# Nanobody design against a Marinimicrobia arrestin-like protein

The starting design is a 119-residue nanobody that sits on the strands and neighbouring loops of its target, an arrestin-like N-terminal domain-containing protein from a Marinimicrobia bacterium.

Target sequence: MKRLIVLILLMAGTPTAQPAPLFEIDVRLRVVNSDMLYVVVQVDNRSGRKVTELAGYITESKPKERIVSEQRIVHVHPYDPVLTDGQTTIRGYTYPFEVSMDHRFRYHISRVTFRNDNRVFAWSPSDGLIRVE

Starting nanobody: QVKLQESGGGLVQPGESLTLSCAVSVRISPDWVLGWYRQAPGKQREMVASIILDDFTSYLDSVKGRFTVSRDNTKNTVKLQMNSLKPEDTAIYYCNANNNSSSGEYNYWGQGTQVTVSS

Modelled complex:
Amino acid sequence: MKRLIVLILLMAGTPTAQPAPLFEIDVRLRVVNSDMLYVVVQVDNRSGRKVTELAGYITESKPKERIVSEQRIVHVHPYDPVLTDGQTTIRGYTYPFEVSMDHRFRYHISRVTFRNDNRVFAWSPSDGLIRVE
Amino acid sequence: QVKLQESGGGLVQPGESLTLSCAVSVRISPDWVLGWYRQAPGKQREMVASIILDDFTSYLDSVKGRFTVSRDNTKNTVKLQMNSLKPEDTAIYYCNANNNSSSGEYNYWGQGTQVTVSS
């Protein structure tokens, strides 16, 4: 079994501290039986807050960033245990595998809510929290 | 209907070990996320360990190096090996199984097993 492709965060050696991202996202792939691709999404809550909802999309894209599928994945439903600071949530989705596939898989947080806060946010590393409701 | 049944809880002394087991009533394919959560009195239920595809594991920081999750697909079980137990590990431990696929989203909980680590 060959190693999965892992996204690597590169940090420049600057003396200025950068705030840690509120969430860390890791997407890993596993080919099984030459005909199935398991996409595994790990989200680490580093926000310092209790997360009451967390949902988003796995995007599958071809080269030049052409999105060919989107799949909604909920990591934390309102009825699930809260995801506290420092906790991790893991979810998977199964795709058909194609031998010539050079597709990229990413996860995008489109909905996050916090304990004692009625606002709904999207989140990205570049934009941080953006209120959407 | 999937049923989860935990076993292996009990009363132990600090530094001792326990193995929790969760029997799953149906065959669970490798793409299901299986895991262990715990809830101490007055606290929120928290994830302790989870596993998908037999080797993608995640752990609560305070249990890393002490606890190990594993699954045995031939016996339809998930286990939590708990070593070097501490009083702060005292909680009800719950088994969880969840899956996302084109056929839907599924999420099941066991009824829990008590683990008590005496002072």

CDR2 lies over target Arg28, Arg30, Tyr38 and Val40, while CDR1 meets target Tyr38, Arg91 and Thr94. CDR3 reaches target Ile73 and His77, and the framework leans on a target loop at Pro81. Numbering is sequential along each chain, with no antibody scheme.

All structures and outcomes here are a model's predictions, and none comes from an experiment. Each variant is built on and compared with the incumbent, the best design so far. Residues belong to the nanobody unless marked as the target's.

## 1. Phe56Gln

Phe56, in CDR2, rests against target Arg28, Arg30 and Val40. With glutamine there, the nanobody is far less likely to bind, by the model, and the starting design stays. No reliable pose emerges. A flat ring can cover both valine and the long arginine side chains, which a flexible amide probably cannot.

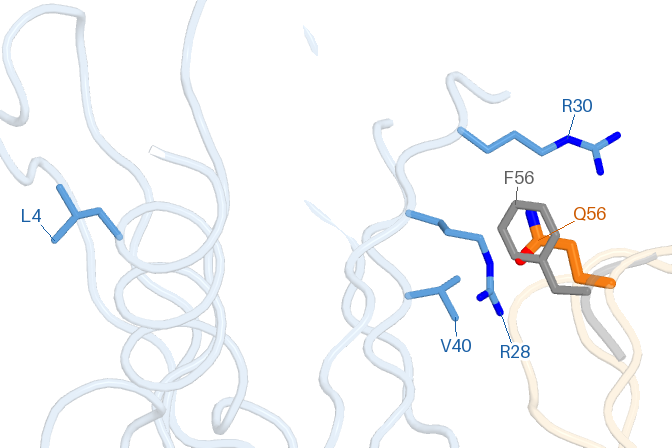
Phe56Gln near target Arg28, Arg30 and Val40, with the old side chain gray, the new one orange and target residues blue. Each close-up shows one of several predicted models, with close polar atoms joined by dashes; some don't hold up in repeat predictions, and the text doesn't count them.

## 2. Phe56Tyr + Ser102Tyr + Glu105Gln

Alongside Phe56, this variant changes two CDR3 residues: Ser102, which has a backbone hydrogen bond with target Tyr93, and Glu105, which contacts and hydrogen-bonds to target His77. It is a much poorer predicted binder and is dropped. The model cannot place it with confidence, and the added hydroxyl at 56 cannot be separated from the CDR3 changes.

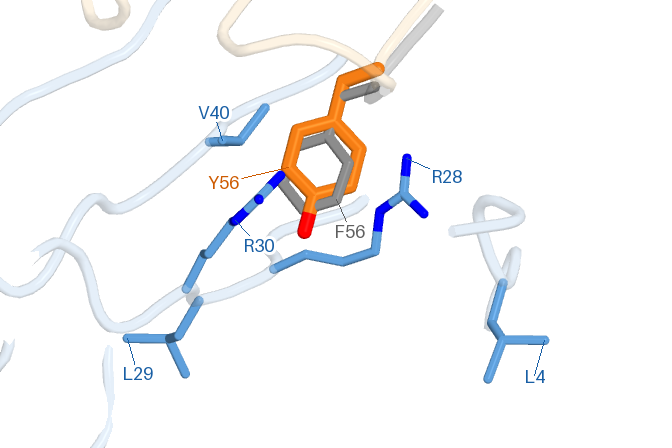
Phe56Tyr beside target Arg28, Arg30 and Val40.

## 3. Leu53Phe

Leu53, in CDR2, touches target Arg30 and Tyr38. The phenylalanine variant is predicted to bind more tightly and becomes the incumbent.

The ring keeps target Tyr38 and exchanges Arg30 for Val40 and Gly92. Glycine has no side chain, so it plausibly leaves room for a broad ring to lie against the strands. Ile52 also reaches target Gly92, and Glu105 gains a salt bridge to target Arg72, although Asp31 and Asn98 lose contacts.

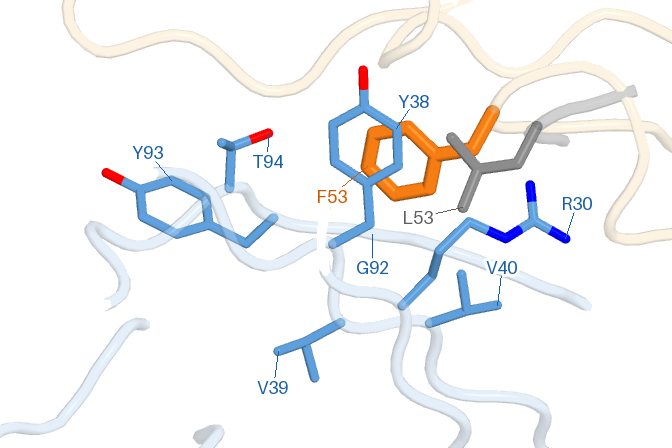
Leu53Phe among target Arg30, Tyr38, Val40 and Gly92.

## 4. Val33Pro

In the incumbent, Val33 of CDR1 sits against target Ile90 and Arg91. Proline makes a poorer predicted binder, so valine stays. Only the target Arg91 contact survives; proline's compact ring may reach less far, and it also constrains the backbone.

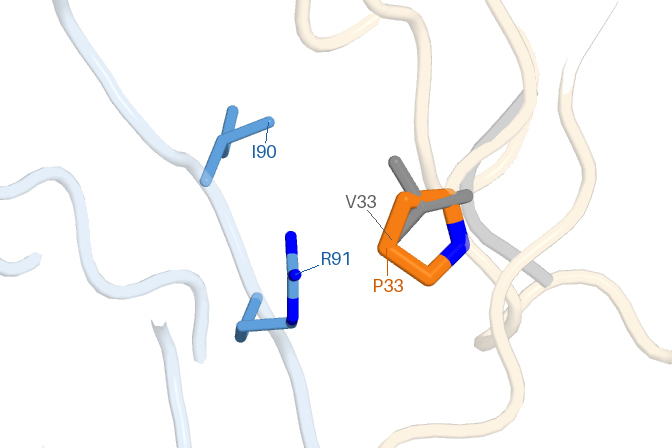
Val33Pro next to target Ile90 and Arg91.

## 5. Asn99Tyr + Asn100Gln + Glu105Asp

All three positions are in CDR3. Asn99 has no consistent partner, Asn100 grazes target Arg72, Ile73 and Val74, and Glu105 engages target Arg72 and His77. Together the substitutions give a better predicted binder, and all are carried forward.

Gln100 now lies against target Val74 and hydrogen-bonds to its backbone. Asp105 keeps the glutamate's interactions, Tyr99 finds no lasting contact, and Val33 slips off target Ile90. Glutamine's extra reach is a plausible explanation, but this variant does not isolate it.

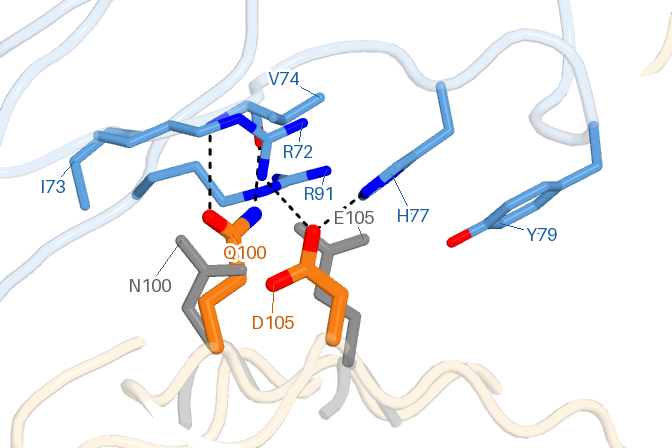
Asn100Gln and Glu105Asp near target Arg72, Ile73, Val74 and His77.

## 6. Tyr59Gln

Tyr59, in CDR2, only brushes target Thr88. Predicted binding is essentially unchanged with glutamine, and the incumbent stands. The new side chain is just as peripheral, which probably explains the tolerance.

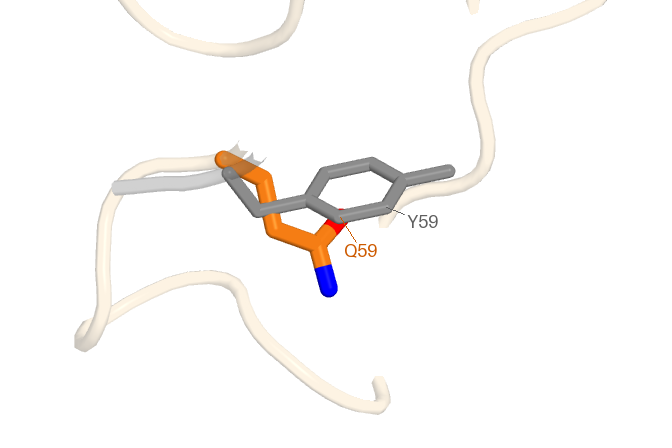
Tyr59Gln, with no target residue near enough to be drawn.

## 7. Ile51Val

Ile51, also in CDR2, makes marginal contact with target Ile90. The variant is about as likely to bind, by the model, and isoleucine is retained. Valine has the same faint contact, so the missing carbon seems to matter little.

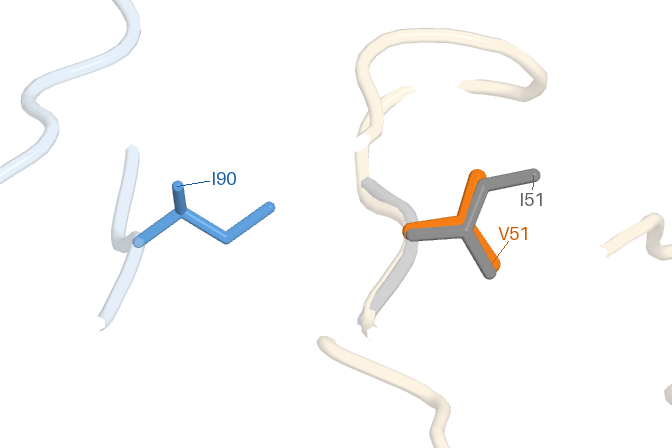
Ile51Val near target Ile90.

## 8. Val33Gln

Val33 now rests on target Arg91 alone. With glutamine, the design is predicted to bind more weakly and is set aside.

Gln33 does hydrogen-bond to target Arg91 and the backbone of Ile90, and Gln44 and Ser58 gain hydrogen bonds too. However, Ile52 leaves target Val40, and Asp105 loses its salt bridge and its packing against target His77. The new bonds may not repay the cost of taking a polar group out of water.

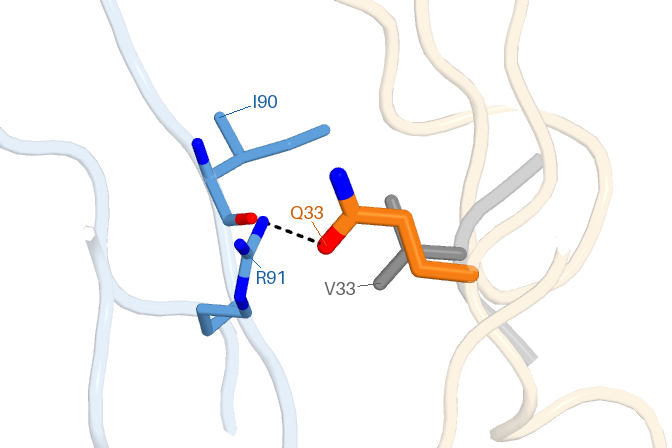
Val33Gln beside target Ile90 and Arg91.

## 9. Val33Leu

The same valine, touching target Arg91, is replaced by a longer aliphatic residue. This variant is more likely to bind, by the model, and takes over as incumbent.

Leu33 spans both target Ile90 and Arg91, apparently supplying reach without a polar group. The gain comes even though Ile52 loses target Val40 and Ile90, and Asp105 loses its salt bridge to target Arg72.

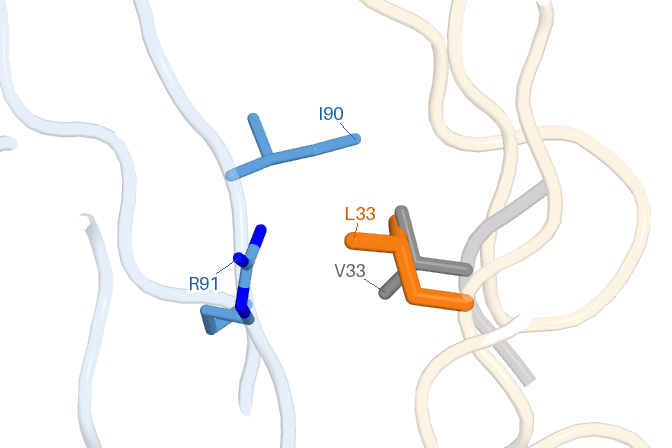
Val33Leu against target Ile90 and Arg91.

## 10. Leu33Phe

Leu33 bridges target Ile90 and Arg91. Phenylalanine here gives a far poorer predicted binder, and leucine remains.

The ring touches the same pair, while Ile52 gains contacts and the Asp105 salt bridge returns, so the contacts do not explain the drop. A rigid ring may be too bulky for this spot.

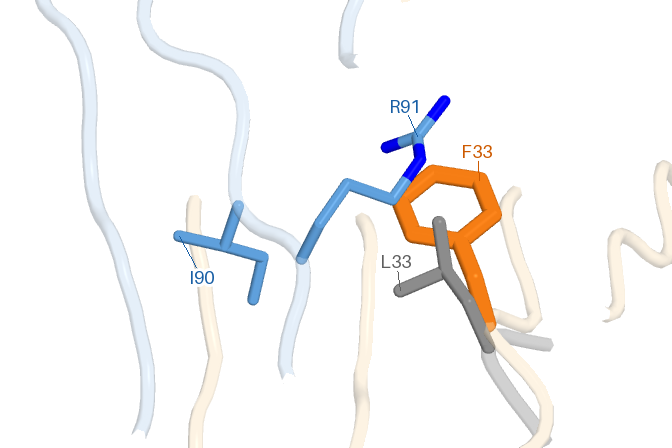
Leu33Phe at target Ile90 and Arg91.

## 11. Phe56Met

Phe56 still covers target Arg28, Arg30 and Val40. The methionine variant is predicted to bind much more weakly and is not kept.

Met56 reaches the same residues. Elsewhere, Gln100 loses its packing on target Val74, and framework residues Glu46 and Trp109 gain contacts. Hydrophobicity alone seems insufficient at 56, perhaps because arginine stacks better on an aromatic face.

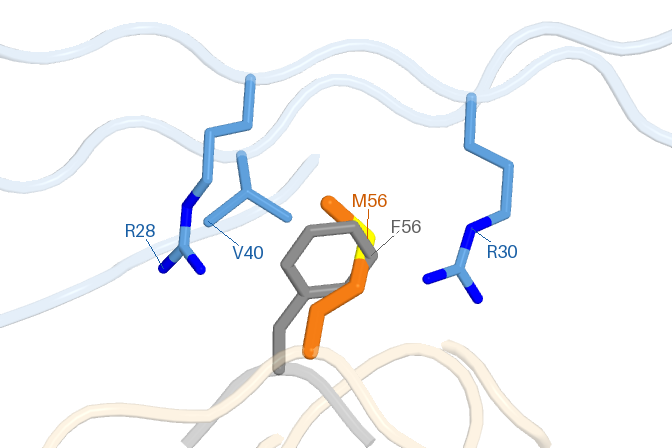
Phe56Met against target Arg28, Arg30 and Val40.

## 12. Phe53Ile + Tyr59Arg + Asp105Ser

Phe53 lies across target Tyr38, Val40, Gly92 and Tyr93, Tyr59 has no stable contact, and Asp105 holds target His77. By the model, this combination is much less likely to bind, leaving the incumbent in place.

Ile53 picks up target Arg30 but gives up Gly92 and Tyr93. Ser105 keeps only the hydrogen bond to target His77, and Arg59 has no steady partner. Asp31 regains its original contacts, while Ser58 and Asn107 each lose one. Losing the ring at 53 may contribute, though the effects are entangled.

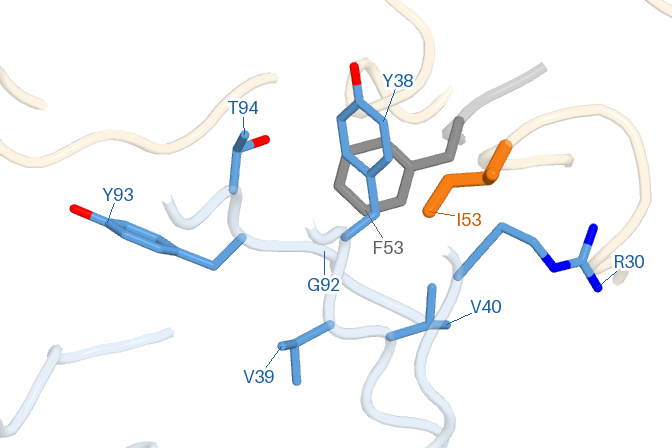
Phe53Ile among target Arg30, Tyr38, Val40, Gly92 and Tyr93.

## 13. Phe56Glu + Gln100Arg + Asp105Ser

These substitutions replace the ring on target Arg28, Arg30 and Val40, the glutamine on target Ile73 and Val74, and the aspartate on target His77. The result is a far poorer predicted binder and is discarded.

No dependable pose is found. Glutamate might seem a natural partner for the arginines, but it removes the ring, as the single substitutions at 56 do. The other changes may also contribute.

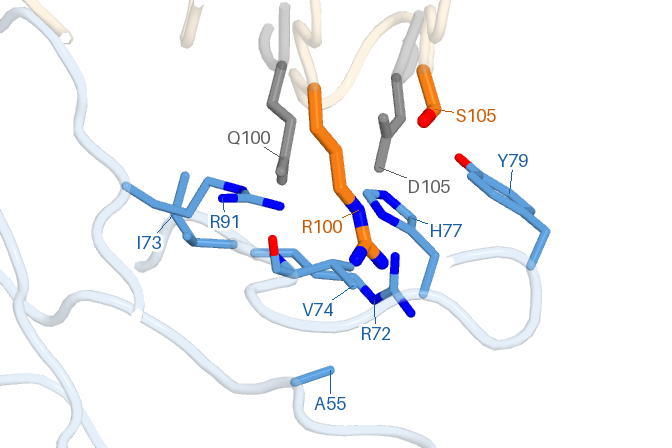
Gln100Arg and Asp105Ser near target Ile73, Val74 and His77, with the variant laid onto the earlier design's pose.

## 14. Asn107Phe

Asn107, in CDR3, rests against target Tyr79. Predicted binding is much weaker with phenylalanine, so asparagine stays. Phe107 still meets the tyrosine, and Ile52 and Asp105 regain contacts, which leaves the loss unexplained. The larger ring may suit the CDR3 conformation poorly.

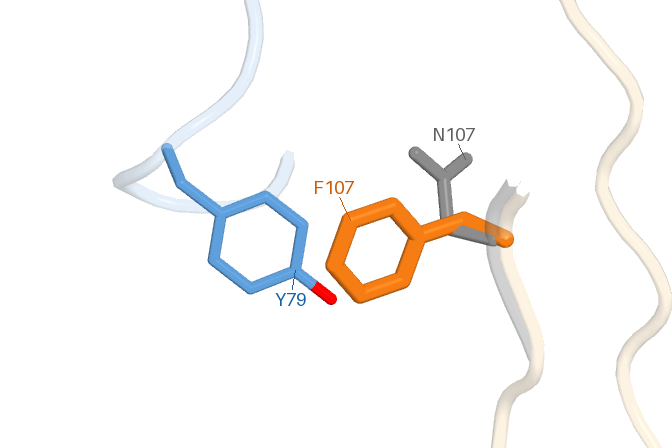
Asn107Phe beside target Tyr79.

## 15. Leu33Val + Phe53Leu + Gln100Asn

This variant restores the starting residues at the positions covering target Ile90 and Arg91, the Tyr38–Gly92 patch, and Ile73 and Val74. It is predicted to bind far more weakly and is not adopted.

Val33 loses target Ile90, Leu53 retreats to target Arg30 and Tyr38, and Asn100 keeps only target Ile73. The shorter reach probably matters, consistent with variants 3 and 9, but the share due to position 100 remains unknown.

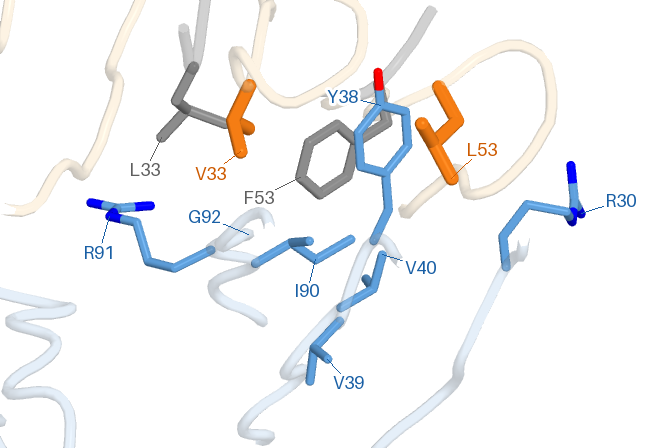
Phe53Leu and Leu33Val near target Tyr38, Val40, Ile90, Arg91 and Gly92.

## The final design and what the target favors

The best design is variant 9, which carries Val33Leu + Leu53Phe + Asn99Tyr + Asn100Gln + Glu105Asp. It is a far better predicted binder than the start, with a confidently modelled interface.

Final nanobody: QVKLQESGGGLVQPGESLTLSCAVSVRISPDWLLGWYRQAPGKQREMVASIIFDDFTSYLDSVKGRFTVSRDNTKNTVKLQMNSLKPEDTAIYYCNANYQSSSGDYNYWGQGTQVTVSS

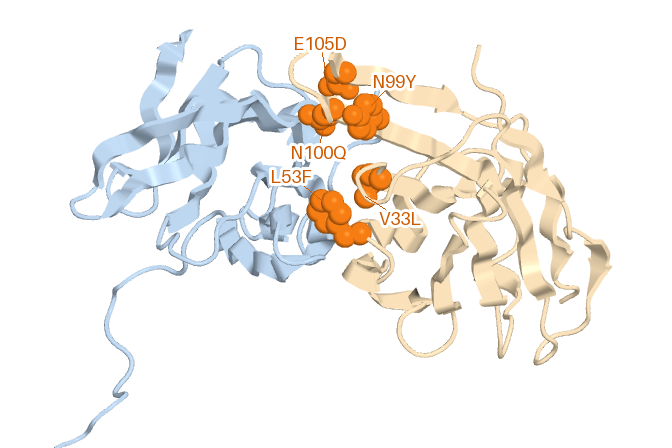
The final complex, with the target pale blue, the nanobody pale orange and side chains that differ from the start as orange spheres.

The predictions favor two phenylalanines in CDR2: Phe56 over target Arg28, Arg30 and Val40, and Phe53 over target Tyr38, Val40, Gly92 and Tyr93. Between them, Asp55 forms a salt bridge with target Arg30, though it is never varied. Against target Ile90 and Arg91, position 33 does best with the medium-sized, aliphatic leucine.

In CDR3, the favored design has polar side chains: Gln100 at the backbone of target Val74, Asp105 at target His77 and Asn107 at target Tyr79. Positions 100 and 105 are only tested in combinations, so their individual value is uncertain. Peripheral positions 51 and 59 tolerate the single substitutions tried.

The predictions argue against removing either CDR2 ring, placing proline, glutamine or phenylalanine at 33, or putting phenylalanine at 107. On this surface, extra contacts or hydrogen bonds alone do not make a better predicted binder.